The target was an iron-sulfur cluster biosynthesis family protein from Bacillaceae.

Target sequence: MNIYITESAETELLSRRPELTSNLLLIKFDIDGCGCVVSGVSKLIEVKEISEGEELLLCNSKCLKVAVQTQYKWAYDNTIIIEYSTTAKMFQLKSPNEMLNPRMMFVPLV

Starting nanobody, numbered sequentially along the chain: QVQLVESGGGLVQVGGSLRLSCVVSGSISSNSIMGWYRQAPGKRREMVADILSNGQALYAGSVKGRFTISRDNAKKTSYLQMNNVKPEDTGVYYCRLNQSKDYWGQGTQVTVSS

All structures and outcomes below are computed predictions, and none was checked by experiment.

## Candidate 1: N31F/R96K

N31F/R96K was expected to reduce affinity relative to the starting design, and gave no reliable model of the complex. In CDR1, N31 had rested against target T6 and E7, sharing a backbone hydrogen bond with E7. In CDR3, R96 had formed a salt bridge with target E83. Phenylalanine adds bulk and lysine offers fewer hydrogen-bond donors than arginine, so either could have been responsible. The starting design remained the current lead.

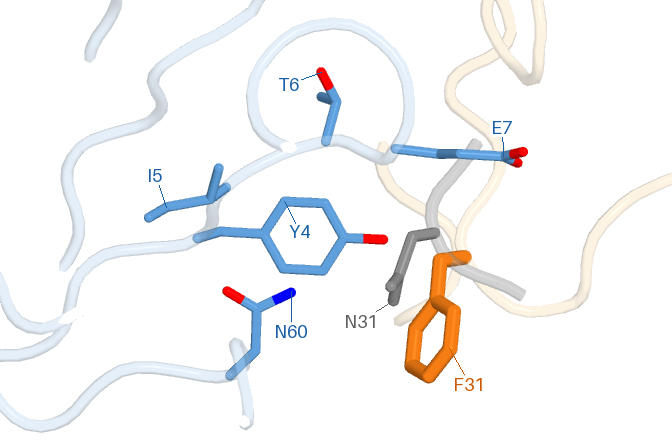
N31F is overlaid on the earlier pose near target T6, E7 and N60, with the old side chain gray, the new one orange and target residues blue. Each close-up shows one of several predicted models, with close polar atoms joined by dashes; a bond that most other predictions lack is treated as absent in the text.

## Candidate 2: S32L/L52G

S32L/L52G scored far below the current lead, with an uncertain binding mode. S32 in CDR1 had only grazed target Y4, whereas L52 in CDR2 had packed against Y4 and I81 on the target's strands. Glycine removes that side chain entirely, a plausible cost, although S32L may also have contributed.

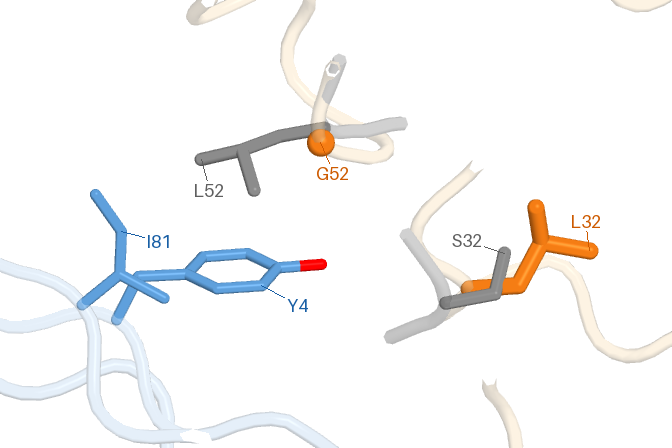
S32L/L52G is superimposed on the earlier pose beside target Y4 and I81.

## Candidate 3: N31I/N98D

N31I/N98D was predicted to be highly damaging, and the nanobody could not be placed with confidence. N98 in CDR3 had hydrogen-bonded to target S8 and the backbone of Y84. Aspartate lacks the amide donor, while isoleucine puts a branched, nonpolar group at position 31; their effects could not be separated here.

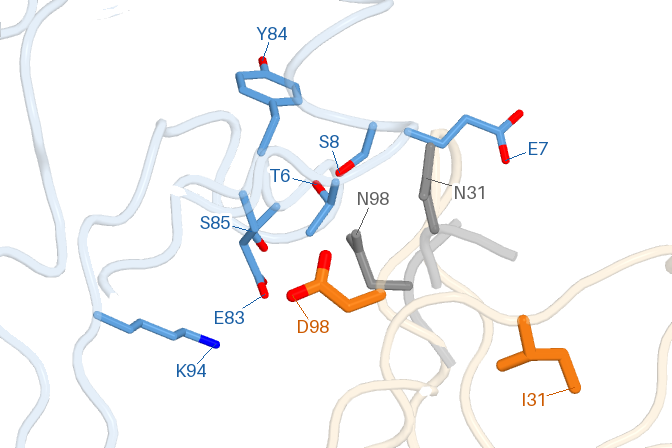
N31I/N98D is overlaid on the earlier pose with target T6, E7, S8 and Y84.

## Candidate 4: S32I/L52T

S32I/L52T was expected to enhance affinity substantially and became the current lead. I32 hydrogen-bonded to target Y4 through its backbone, and the smaller T52 still packed against Y4 and I81. Binder N54 also came to rest on Y4, while Q56 lost its hydrogen bond to target T79. The two loops may have settled more closely around the tyrosine, but neither mutation could be credited alone.

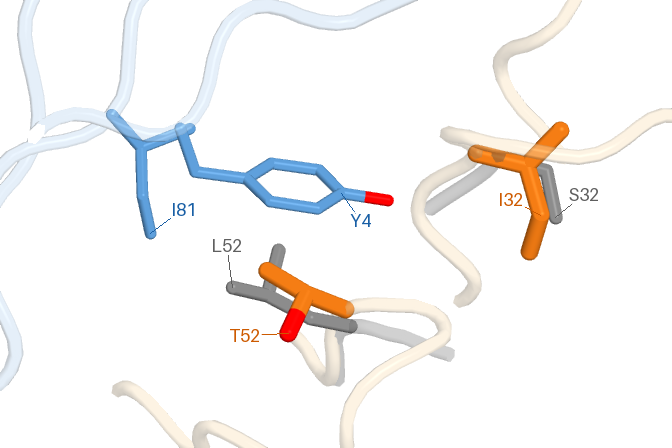
S32I/L52T is shown with target Y4 and I81.

## Candidate 5: N98D/D102E

N98D/D102E was predicted to destabilize the complex severely, leaving no dependable pose. Besides replacing the N98 amide, it lengthened D102, the CDR3 residue at the center of a hydrogen-bond network with target S85, T86 and T87. Glutamate preserves the charge but may position it poorly for these closely spaced partners.

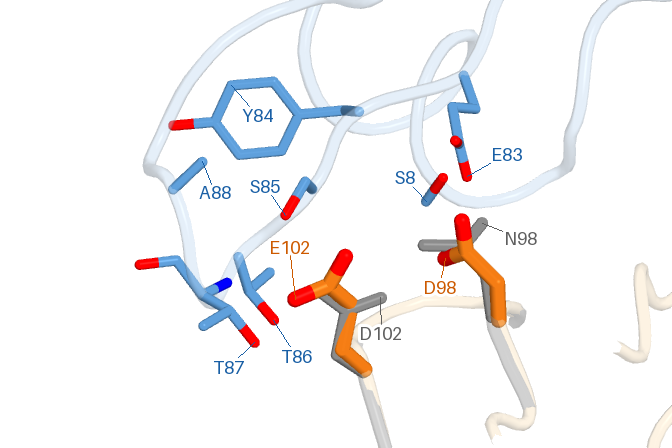
N98D/D102E is laid over the earlier pose near target S8 and Y84 to T87.

## Candidate 6: S29L/T52N

S29L/T52N was expected to hurt considerably, and its orientation on the target was unresolved. Leucine cannot supply the hydroxyl with which S29, in CDR1, had hydrogen-bonded to target E7. Asparagine also replaced T52 with a more polar group, perhaps less suited to the ring of target Y4 and the hydrocarbon side chain of I81.

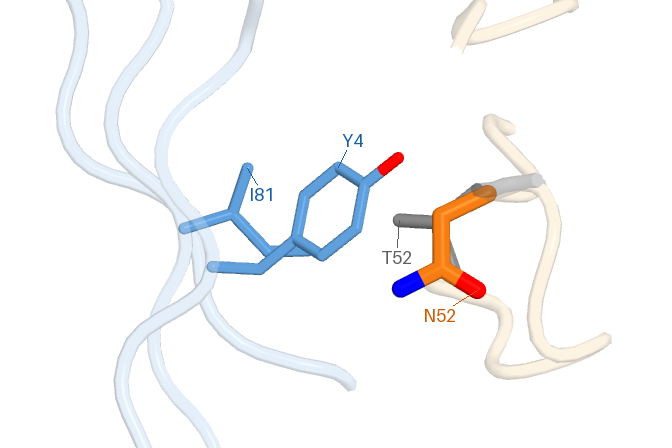
T52N is overlaid on the earlier pose beside target Y4 and I81.

## Candidate 7: L58F/R96L

L58F/R96L scored well below the current lead and yielded no trustworthy complex. L58 in CDR2 had nestled against target I81, K94, S95 and P96, where a rigid ring might fit poorly. R96L removed the charge that had paired with target E83, and any relief of repulsion from nearby K94 was apparently insufficient.

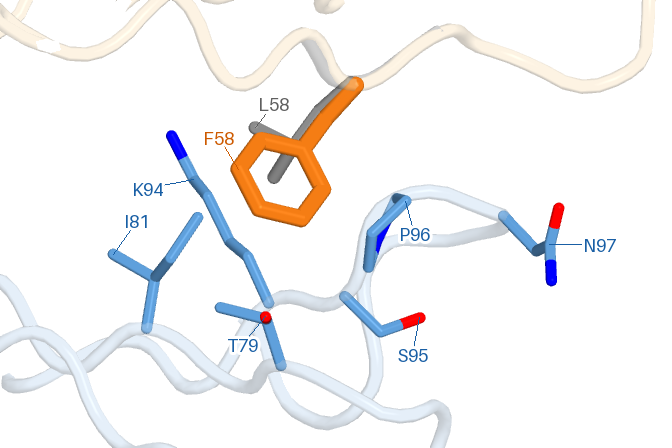
L58F is superimposed on the earlier pose among target I81, K94, S95 and P96.

## Candidate 8: N98D

N98D alone was predicted to be very damaging, again without a reliable pose. Although similar in size to asparagine, aspartate cannot donate side-chain hydrogen bonds, which probably mattered at target S8 and the Y84 backbone. It also added negative charge near target E83. This mutation could by itself account for the declines in candidates 3 and 5, leaving their other mutations unjudged.

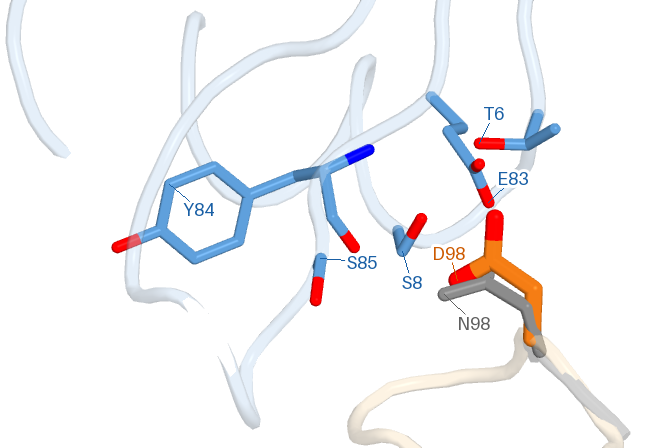
N98D is overlaid on the earlier pose near target S8, E83 and Y84.

## Candidate 9: T52S/N54D

T52S/N54D was expected to reduce affinity sharply, and no binding mode was established. Both original CDR2 residues had packed against target Y4, with T52 also reaching I81. Losing the threonine methyl group or placing a carboxylate against the aromatic ring could each have weakened this patch.

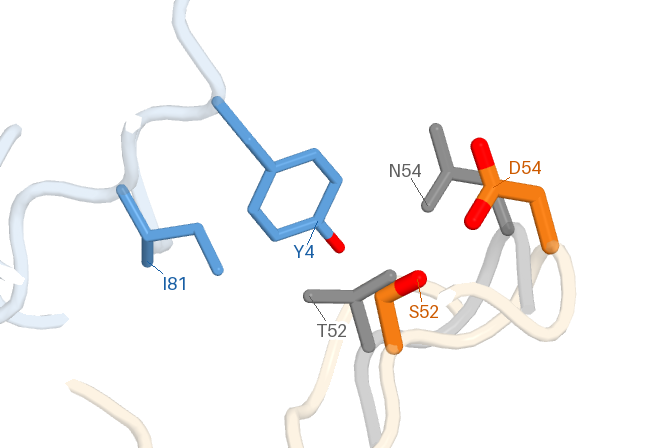
T52S/N54D is laid over the earlier pose beside target Y4 and I81.

## Candidate 10: I32F/R96Y

I32F/R96Y was predicted to destabilize the complex markedly, and its placement was uncertain. Tyrosine cannot reproduce the salt bridge from R96 to target E83. I32 had bonded to target Y4 through its backbone, so any harm from phenylalanine may have been indirect, through the shape of CDR1.

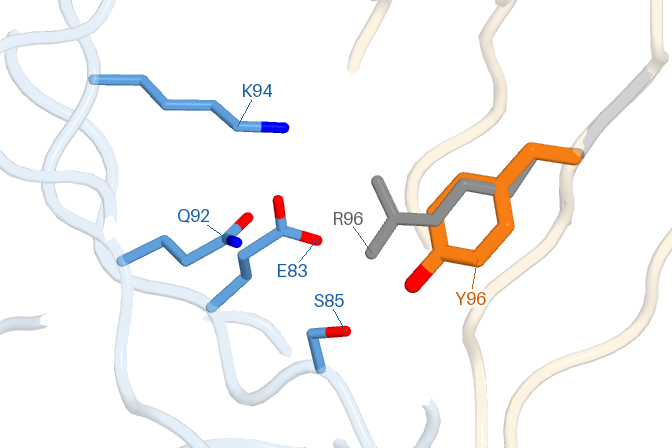
R96Y is overlaid on the earlier pose near target E83 and K94.

## Candidate 11: S29D/R96T

S29D/R96T scored far below the current lead, with no credible pose. Aspartate put a negative charge where S29 had hydrogen-bonded to the acidic target E7, and threonine, short and neutral, could not replace R96 opposite E83. Both mutations thus appeared ill matched to the target's carboxylates.

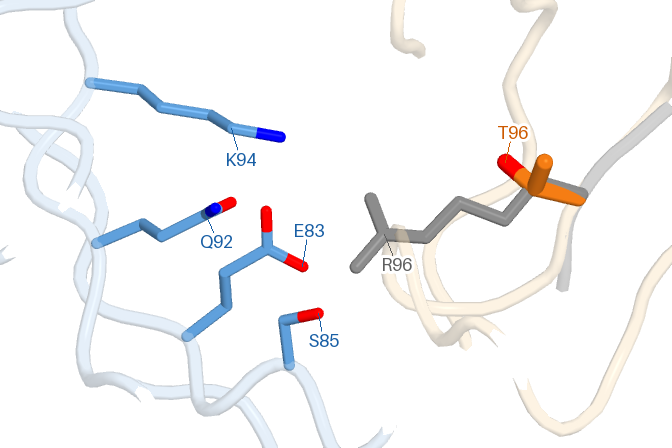
R96T is superimposed on the earlier pose near target E83 and K94.

## Candidate 12: N31H/L58M

N31H/L58M was expected to hurt, and the current lead was retained. H31 preserved the packing on target T6 and the backbone bond with E7, and also reached Y4. However, it lost the hydrogen bond that N31 made to target N60 in the current lead. M58 touched the same target residues as leucine. The missing bond may explain the decline, though a cost from the more flexible methionine could not be excluded.

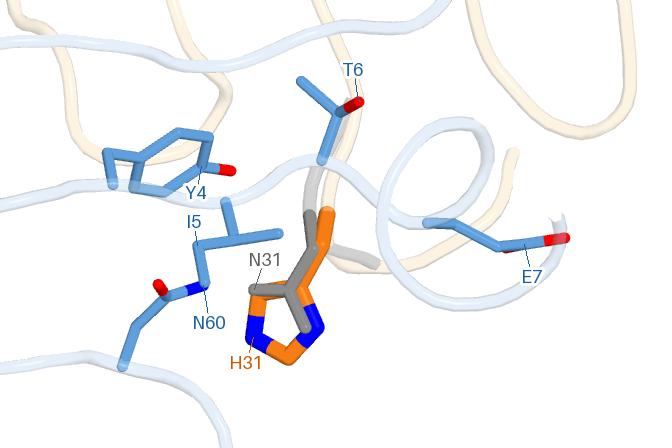
N31H is shown with target Y4, T6, E7 and N60.

## Candidate 13: N31T/L58M

N31T/L58M was predicted to be strongly damaging and produced no dependable model. Because it shared L58M with candidate 12, the steeper decline suggested that threonine suited position 31 less well than histidine. Branching close to the backbone might disturb the pairing with target E7, and threonine may be too short to reach N60.

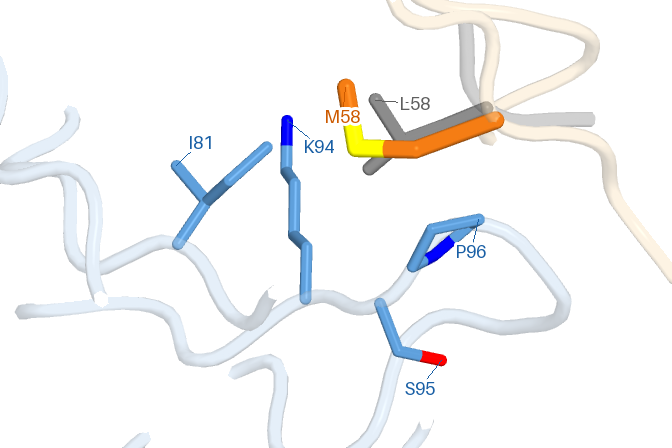
L58M is shown among target I81, K94, S95 and P96.

## Candidate 14: D50E

D50E was predicted to be advantageous and was carried forward as the current lead. Like aspartate, E50 in CDR2 formed a salt bridge with target K94 while lying near the similarly charged E83. The unchanged contacts did not explain the gain, although the longer side chain may have met the lysine at a better angle.

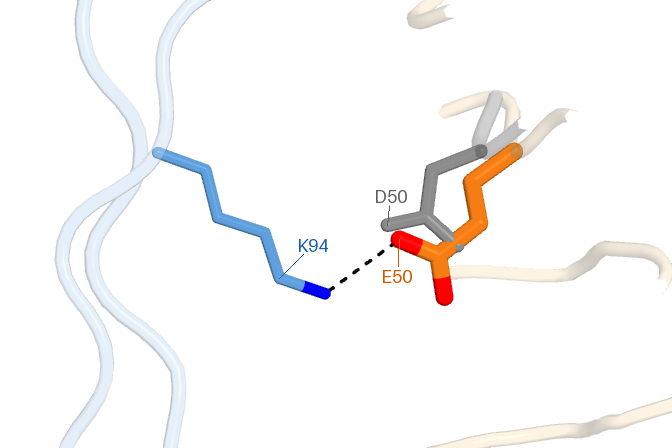
D50E is shown with target K94.

## Candidate 15: I33L/Q56I

I33L/Q56I was expected to help and became the current lead. L33 in CDR1 retained the packing against target T6 and E83. In CDR2, Q56 had been lying against target P96, whereas I56 packed on T79, whose methyl group may suit a nonpolar neighbor. The pair prevailed even though binder D102 now lay close to the like charge of target E83; the individual contributions were not isolated.

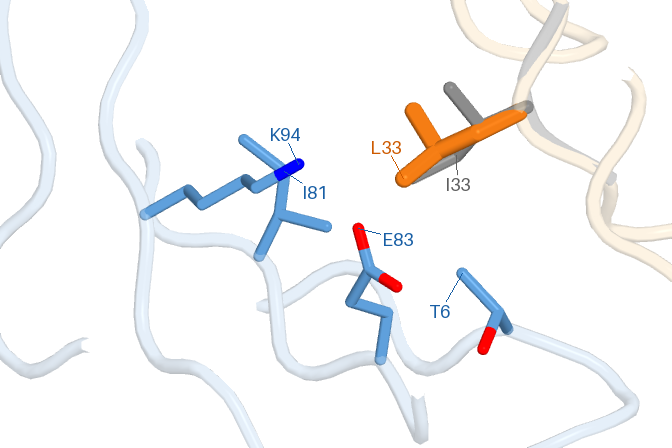
I33L is shown with target T6, I81, E83 and K94.

## Candidate 16: K101R/D102E

K101R/D102E was expected to reduce affinity greatly and was not adopted. R101 in CDR3 largely lost the packing that lysine had made on target T86. E102 kept hydrogen bonds to target T86 and T87, but lost those to S85 and to the backbone of T86 and T87.

Elsewhere, the N31 bond to target N60, the L33 packing on E83 and a bond from framework Y37 to target K94 disappeared. These losses apparently outweighed new packing of S29 on target E7 and the removal of the close like-charge contact with E83.

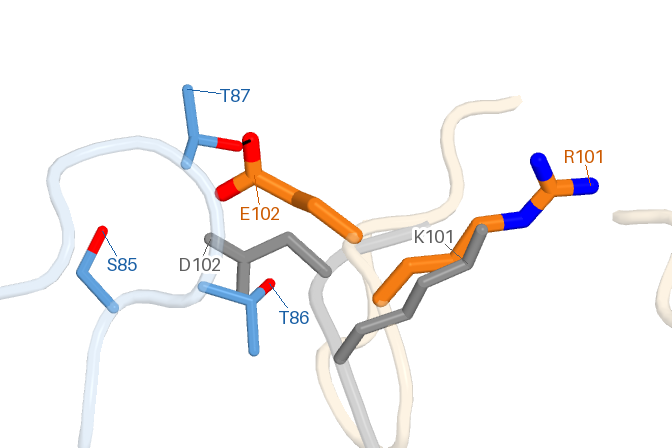
K101R/D102E is shown with target S85, T86 and T87.

## Overall design and target preferences

The best design was candidate 15, which carried S32I/I33L/D50E/L52T/Q56I. It scored far above the starting nanobody, with a confidently modelled interface.

Final sequence: QVQLVESGGGLVQVGGSLRLSCVVSGSISSNILMGWYRQAPGKRREMVAEITSNGIALYAGSVKGRFTISRDNAKKTSYLQMNNVKPEDTGVYYCRLNQSKDYWGQGTQVTVSS

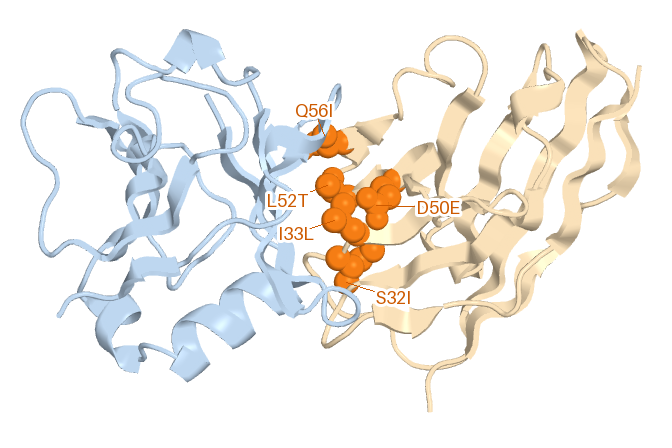
The whole final complex is shown with the target pale blue, the binder pale orange and side chains that differ from the start as orange spheres.

The predictions favored compact side chains around target Y4, with binder I32 and T52 improving the design together and N54 resting against the ring. They also favored aliphatic residues at binder positions 33, 56 and 58, covering target T6, T79 and the patch from I81 to P96. Near the target's E7 helix, the small polar S29 and N31 were preferred in every combination tried.

The neighboring target charges were best met by binder E50 opposite K94 and R96 opposite E83. In CDR3, the models favored the neutral amide of N98 at target S8 and Y84, and K101 with the short carboxylate of D102 along target S85 to T87.

The clearest mutation to avoid was N98D, which was predicted to be damaging on its own. The predictions also argued against replacing N31 or R96, putting glycine, serine or asparagine at position 52, altering L58 or lengthening D102, although each of these was tried only alongside another mutation.